Q: The target is an EF-hand domain-containing protein from Trametes, with this sequence: MSFYLKHRNFKVMASIFKISTGDRHSIRWEDFVHTMSALGFRYSTNKGSQRTFKPRRSELKPNFRCHEERQLDAYRQDVIAPKLTAHFGWTASSFKLKQ

The starting binder is a nanobody, numbered sequentially along the chain: QVQLVESGGGLVQAGASLRLSCAASGSFDSSDIFAAGWYRQAPGKQRELVAAIRWRRRKTNYADSVKGRFTISRDRAKNMVYLQMNSLKPEDTAVYYCNFLFVTDDDDFLSWGQGTQVTVSS

The predicted pose of the binder on its target:
Amino acid sequence: MSFYLKHRNFKVMASIFKISTGDRHSIRWEDFVHTMSALGFRYSTNKGSQRTFKPRRSELKPNFRCHEERQLDAYRQDVIAPKLTAHFGWTASSFKLKQ
Amino acid sequence: QVQLVESGGGLVQAGASLRLSCAASGSFDSSDIFAAGWYRQAPGKQRELVAAIRWRRRKTNYADSVKGRFTISRDRAKNMVYLQMNSLKPEDTAVYYCNFLFVTDDDDFLSWGQGTQVTVSS
Repeated sequence: MSFYLKHRNFKVMASIFKISTGDRHSIRWEDFVHTMSALGFRYSTNKGSQRTFKPRRSELKPNFRCHEERQLDAYRQDVIAPKLTAHFGWTASSFKLKQ
Repeated sequence: QVQLVESGGGLVQAGASLRLSCAASGSFDSSDIFAAGWYRQAPGKQRELVAAIRWRRRKTNYADSVKGRFTISRDRAKNMVYLQMNSLKPEDTAVYYCNFLFVTDDDDFLSWGQGTQVTVSS
């Protein structure tokens, strides 16, 4: 299953999953939240810095939790990518640029 | 602190099989292990996912290029993850790395092994 994303959101996932050489860049938290919303998740806060993304359409899909940071650096993205794969089966091939 | 040690790499001919092993040791709570995976990096290429497995549920994910040939498995009691590689092709030549993803209430963190070379000759 592939997601077709507008450029703003595609850049976020391309950075996280390193879709092409040179795609990796620091990600603002707001852009990550915006991208997850485009992928079908509601965003809510928990205690401290913990944040929860809940799928809008399926009660059977798991929630995704991560810690909010103003910027997601390369290390944090390297942690987030395998977590997204483990939760949702997403890989670099899951995302395509919408025309 | 978590140390990961890969083993099982080597030089083989096309069509052969190899089994990679990765053992996690050090100070950690085994209940914090969320997932483990195998990645590979060929010269001049980025490190790419090969296979991943959920630790508590045996849910697996594979790169399209290895589906049907490679099998990831884990031994929860020994904190080990394995990659059975069958029908090897020259395109599978790479350094293979294991990782473990730990998820705790306070933080998530990822540990990597040092890598093991797999070379497949035609």

All structures and effects on binding here are model predictions, not laboratory measurements.

With the starting design as the reference, what does L110Y in CDR3 do?

A: It is predicted to be severely damaging. The binder's L110 lies against target V79 and P82, a nonpolar patch suited to an aliphatic side chain. With tyrosine, no reliable binding pose emerges, perhaps because a long, rigid ring fits poorly there.

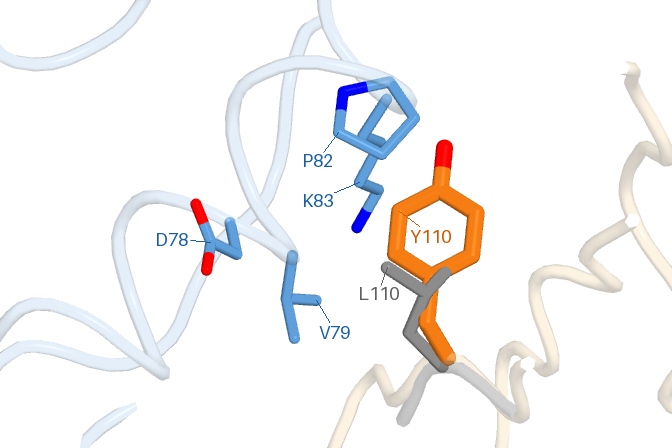
L110Y is overlaid on the reference pose near target D78, V79, P82 and K83, with the old side chain gray, the new one orange and target residues blue. In every panel, a dashed line is a polar contact in that particular model; the text goes by what most predictions agree on, which may be fewer bonds.

Q: What about L101D, also in CDR3?

A: Predicted binding is greatly reduced. The binder's L101 rests against target K83, and the mutant cannot be placed with confidence. An acid beside a lysine sounds attractive, but lysine also has a long hydrocarbon stem, which leucine probably covers better than a short, charged aspartate.

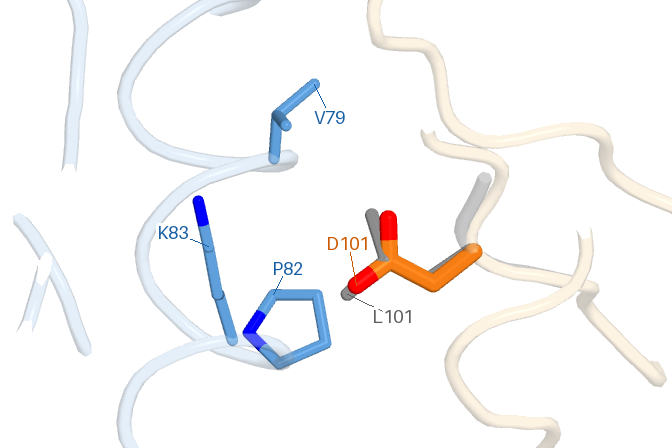
L101D is superimposed on the reference pose beside target V79, P82 and K83.

Q: How does F34R/L110F, in CDR1 and CDR3, compare?

A: It is inferior by the score. The binder's F34 sits against target A86 and H87, whereas arginine only grazes target P62 and H87. F110 leaves target V79 and lies along P82, K83 and A86. The whole binder shifts, gaining contacts through its A35, Y39 and L49 but losing those of R54 and N61, along with the hydrogen bond from framework Q46 to the backbone of target K18. Neither replacement can be blamed alone.

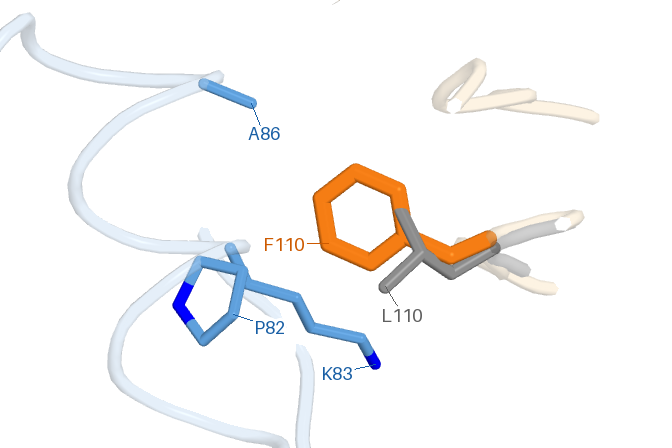
L110F is shown by target P82, K83 and A86, with the old binder laid onto the new pose.

Q: And D108W in CDR3?

A: This is expected to reduce affinity sharply. The binder's D108 forms a backbone hydrogen bond with target R76, and both packs against and makes a salt bridge with target K83. Tryptophan removes the charge and adds much bulk, which may be why no credible pose is found.

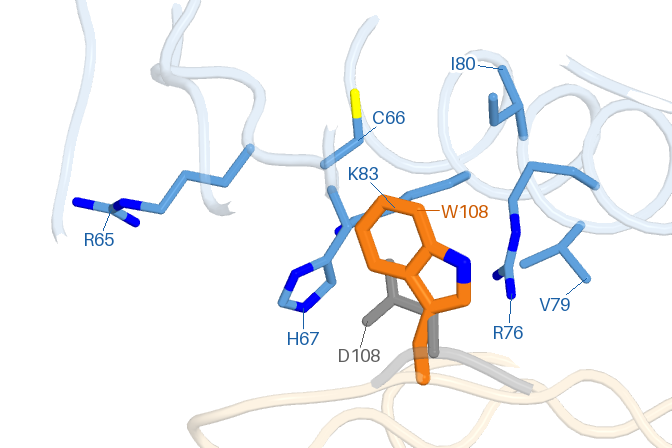
D108W is overlaid on the reference pose among target H67, R76, V79 and K83.

Q: What happens with D106R/L110F, both in CDR3?

A: The pair is predicted to destabilize the complex. Binder position 106 keeps its hydrogen bond to target H67 despite the charge reversal, since that bond uses the binder's backbone. F110 contacts target D78 and V79 instead of V79 and P82. Either the altered packing or the added positive charge could be responsible.

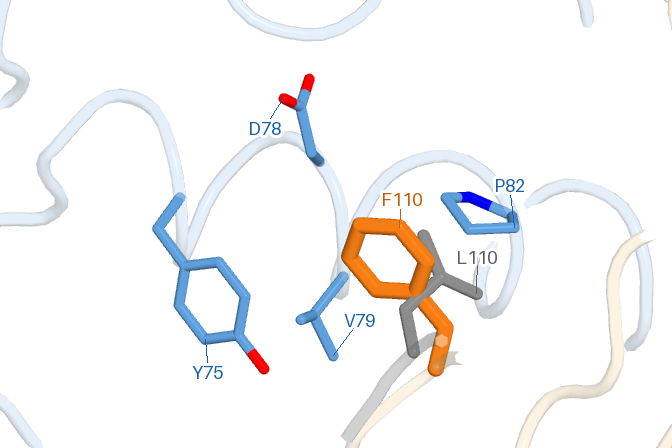
L110F appears with target Y75, D78, V79 and P82.

Q: How does L101D/D107N in CDR3 fare?

A: It is far inferior by the score, with no dependable pose. The binder loses the leucine against target K83, and neutral asparagine cannot reproduce the salt bridge between its D107 and target R76. L101D alone already has this effect, so little can be learned about D107N.

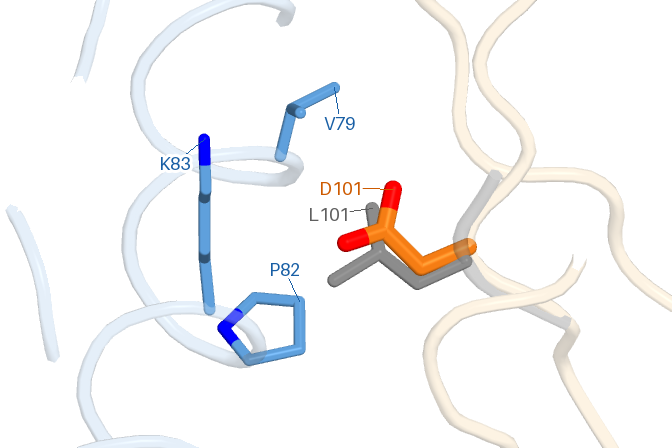
L101D is placed on the reference pose next to target V79, P82 and K83.

Q: What is the result of R54L/L110W, in CDR2 and CDR3?

A: A large drop in affinity is expected. In the reference, binder R54 leans on target A86 and binder L110 on target V79 and P82; the mutant has no convincing placement. Trouble with tryptophan would echo the tyrosine result at 110, though R54L may contribute.

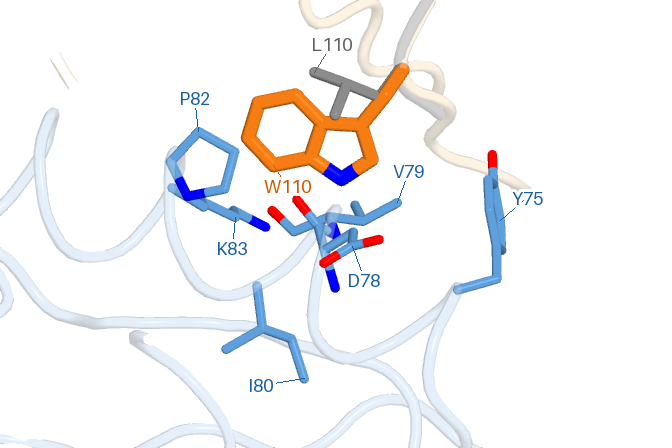
L110W is superimposed on the reference pose near target Y75, D78, V79 and P82.

Q: And L101F/D107N in CDR3?

A: Predicted binding is strongly reduced. The binder's F101 still meets target K83, but N107 has no lasting contact, so the salt bridge to target R76 disappears. The pose moves, and binder D108 also loses its backbone hydrogen bond to that arginine. New contacts from binder A35 and Y39 to target A86 and P82 apparently do not compensate. The reference is still the starting design.

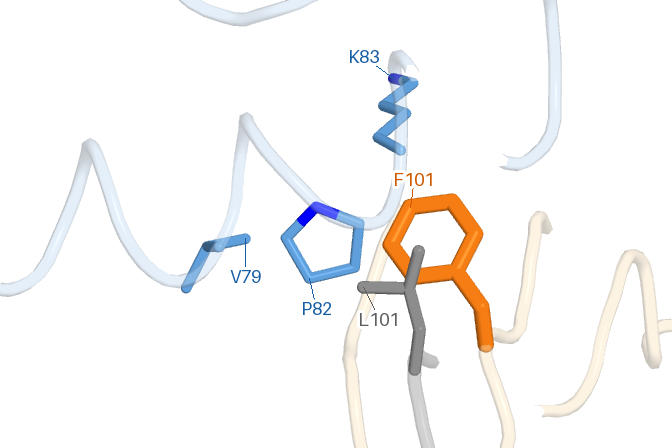
L101F is shown beside target V79, P82 and K83.

Q: What does A36V/R54P, in CDR1 and CDR2, do?

A: It is predicted to be advantageous and becomes the reference. Binder position 36 makes no steady target contact as either residue, and P54 rests on target A86 as arginine did. Binder N61 gains target G89, while binder Q46 loses its hydrogen bond to target K18 and binder L110 loses target P82. These contacts do not explain the gain. Proline might stiffen CDR2, or valine might fill out the nanobody's interior, but their effects are not separated.

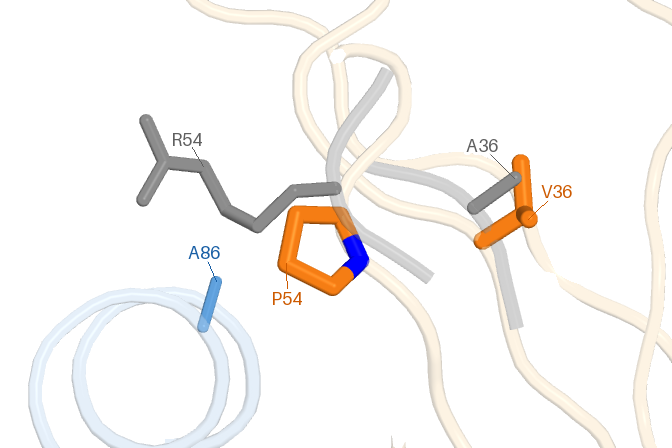
R54P and A36V are shown with target A86.

Q: From that reference, what about F34A in CDR1?

A: It is predicted to be tolerated, scoring about the same, and is not carried forward. The binder's F34 covers target K83, A86 and H87 here, while alanine makes no consistent contact. Binder L110 regains target P82 but loses a backbone hydrogen bond to target Y75. The ring seems dispensable despite the surface it touches.

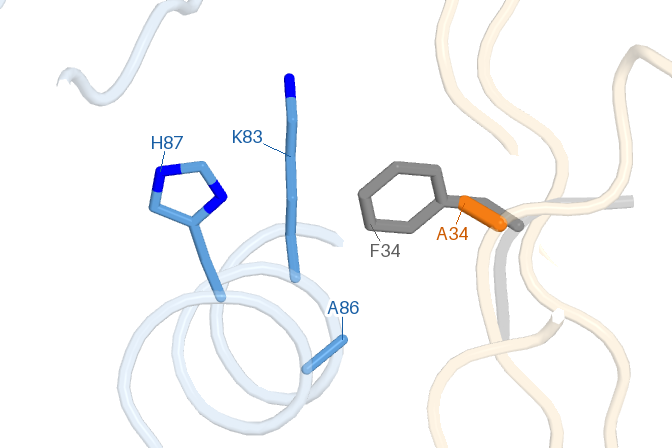
F34A appears next to target K83, A86 and H87.

Q: What does L110F do by itself?

A: It is predicted to destabilize the complex severely. In this reference, binder L110 lies against target D78 and V79 and bonds through its backbone to target Y75. Phenylalanine leaves no trustworthy pose. The earlier double mutants containing it did keep a pose, so context matters, but every aromatic tried here accompanies a loss, suggesting that leucine's smaller, flexible shape fits better.

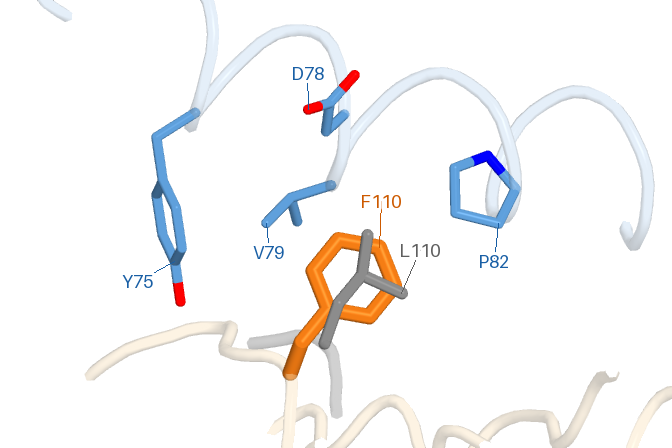
L110F is shown among target Y75, D78, V79 and P82.

Q: And F109Y, its neighbor in CDR3?

A: Predicted binding is improved, and the reference now carries A36V/R54P/F109Y. Either ring only brushes target Y75 and V79. Elsewhere, binder Q46 recovers its hydrogen bond to the backbone of target K18, and binder L110 regains target P82. The added hydroxyl has no evident target partner, so the benefit may be indirect, through how the loop sits.

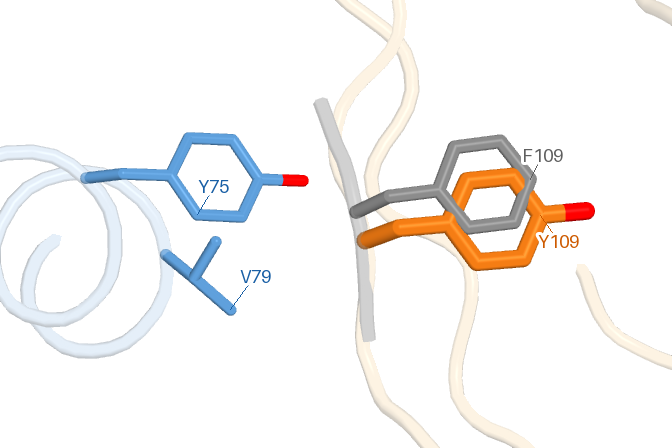
F109Y is shown beside target Y75 and V79.

Q: How does A35L/L101D/D105G/Y109G, spanning CDR1 and CDR3, compare?

A: It is predicted to be highly damaging and yields no reliable pose. Three of the replaced binder residues make only glancing contact: A35 with target A86, D105 with target Q50 and H67, and Y109 with target Y75 and V79. Binder L101, however, packs against target P82 and K83. Given its earlier result, L101D could suffice as the cause, though two glycines may also loosen CDR3.

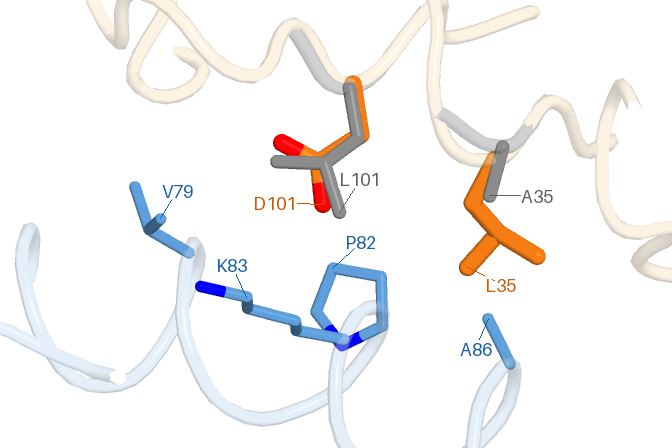
L101D and A35L are overlaid on the reference pose near target V79, P82, K83 and A86.

Q: What happens with D108P?

A: Affinity is expected to fall steeply. Proline rests on target V79, but it has neither a charge for the salt bridge to target K83 nor a backbone NH, and the hydrogen bond to target R76 is gone. Binder D105 and D106 pick up hydrogen bonds, while binder F34, Q46 and L110 each lose an interaction. The new bonds seem a poor substitute for what the aspartate provides.

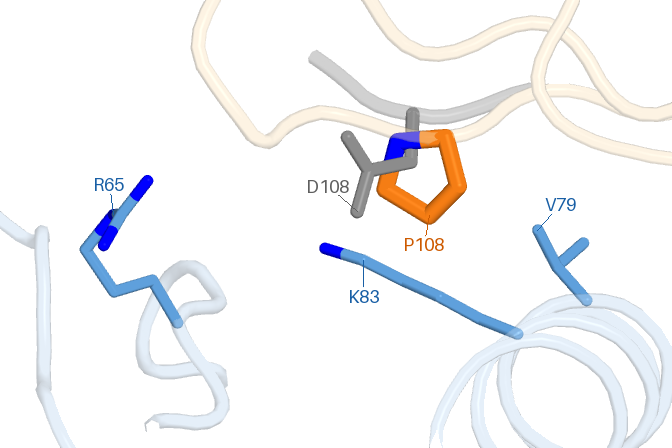
D108P appears with target R65, V79 and K83.

Q: What about D32Y/R57K/R58P/N61S, in CDR1 and CDR2?

A: This mutant is superior by the score, and all four replacements join the reference. Binder positions 32, 57 and 58 have no steady target contact before or after. Binder N61 packs against target T85, whereas the smaller serine just skims target T85, G89 and T91. The contacts offer no clear explanation. Loop shape may matter, but no single replacement can take the credit.

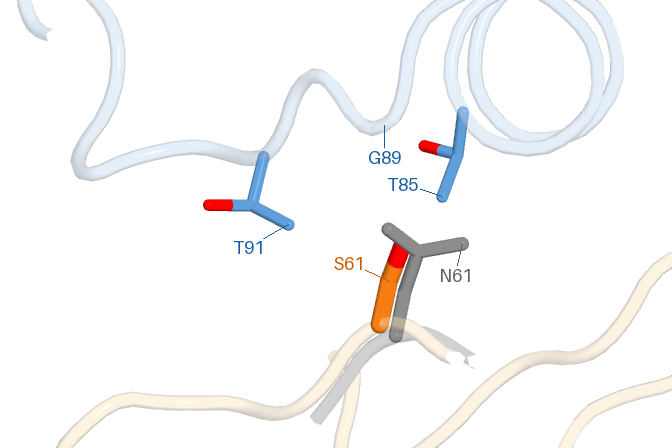
N61S is shown near target T85, G89 and T91.

Q: Against this reference, how does D108Y fare?

A: Predicted binding is drastically reduced, and the binder cannot be positioned with confidence. Tyrosine can form hydrogen bonds, but it cannot replace the aspartate's salt bridge to target K83. As with tryptophan, its bulk may also disturb the backbone bond to target R76.

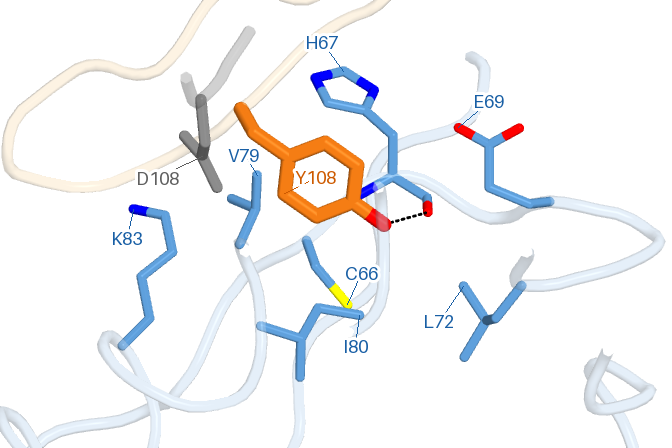
D108Y is laid onto the reference pose among target H67, V79, I80 and K83.

Q: What does L101F do alone?

A: It is far inferior by the score. The binder's leucine touches target P82 and K83, while phenylalanine keeps only K83. Binder V103 loses its packing on that lysine, and binder D108 and Q46 lose their hydrogen bonds to target R76 and K18. The ring probably pushes neighboring residues out of place, so the earlier L101F/D107N result need not be due to D107N.

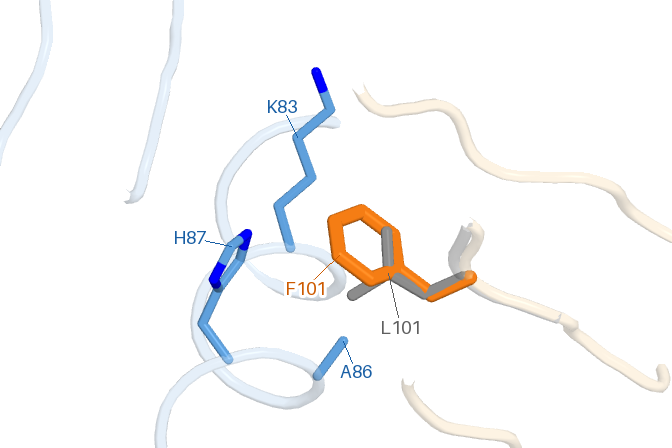
L101F is shown near target K83, A86 and H87, with the old binder laid onto the new pose.

Q: And L101I?

A: This too is predicted to destabilize the complex greatly. Isoleucine keeps target P82 but loses K83. Binder F34 now reaches that lysine, while binder L110 slips off target P82. Isoleucine matches leucine in size but branches closer to the backbone, so the position appears to need a particular shape as well as nonpolar character.

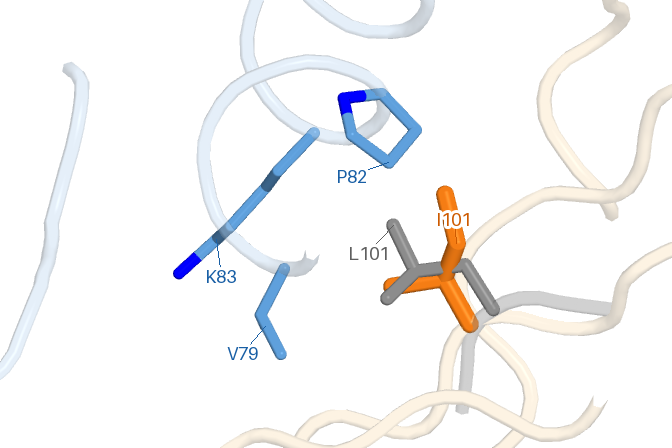
L101I appears beside target V79, P82 and K83.

Q: What is the outcome of F34Y/P54V/D108E/Y109Q, across all three CDRs?

A: It is expected to reduce affinity substantially, despite several new interactions. On the binder, Y34 adds a hydrogen bond to target H87, V54 stays on target A86, and Q109 only grazes target Y75. Binder E108 forms salt bridges with target R76 and K83 and touches V79, but lacks the backbone bond to R76. Binder L101 also loses target P82, and binder V103 loses target K83. The longer acid may displace CDR3, although four simultaneous replacements leave the cause open.

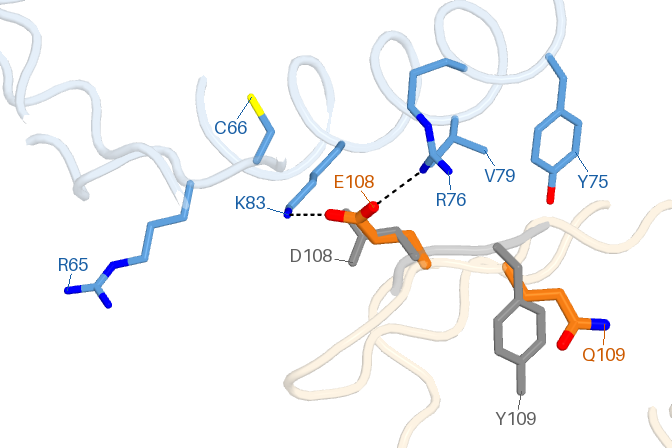
D108E and Y109Q are shown among target Y75, R76, V79 and K83.

Q: Which design is best overall?

A: The reference carrying D32Y/A36V/R54P/R57K/R58P/N61S/F109Y is far superior to the start by the score, and its interface is modelled with confidence.

Its sequence is: QVQLVESGGGLVQAGASLRLSCAASGSFDSSYIFAVGWYRQAPGKQRELVAAIPWRKPKTSYADSVKGRFTISRDRAKNMVYLQMNSLKPEDTAVYYCNFLFVTDDDDYLSWGQGTQVTVSS

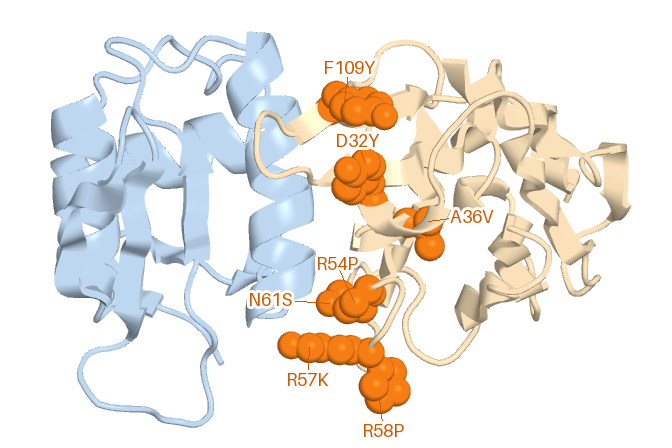
The final complex is shown with the target pale blue, the binder pale orange and side chains that differ from the start as orange spheres.

Q: What does this target want from a binder?

A: The predictions favor a CDR3 that combines acidic and aliphatic side chains along the target helix running from Y75 to H87. Binder D108 pairs with target K83 and bonds through its backbone to target R76, which also forms a salt bridge with binder D107. Keeping both aspartates is favored, though D107 is never changed alone. Leucine is preferred at binder 101, against target P82 and K83, and at 110, against target D78, V79 and P82. Binder V103 adds packing on target K83, and the backbone of binder 106 holds target H67.

Around this core, binder P54 and F34 meet target A86, though the F34 ring appears optional, and framework Q46 and L49 reach target K18 and T91. The predicted gains come from replacements at the rim or away from the target, including tyrosine at binder 109, with the core side chains left intact.

The predictions argue against aromatics at binder 101, 108 and 110, aspartate or isoleucine at 101, and proline at 108. Extra hydrogen bonds or salt bridges elsewhere do not make up for disturbing that core in these models.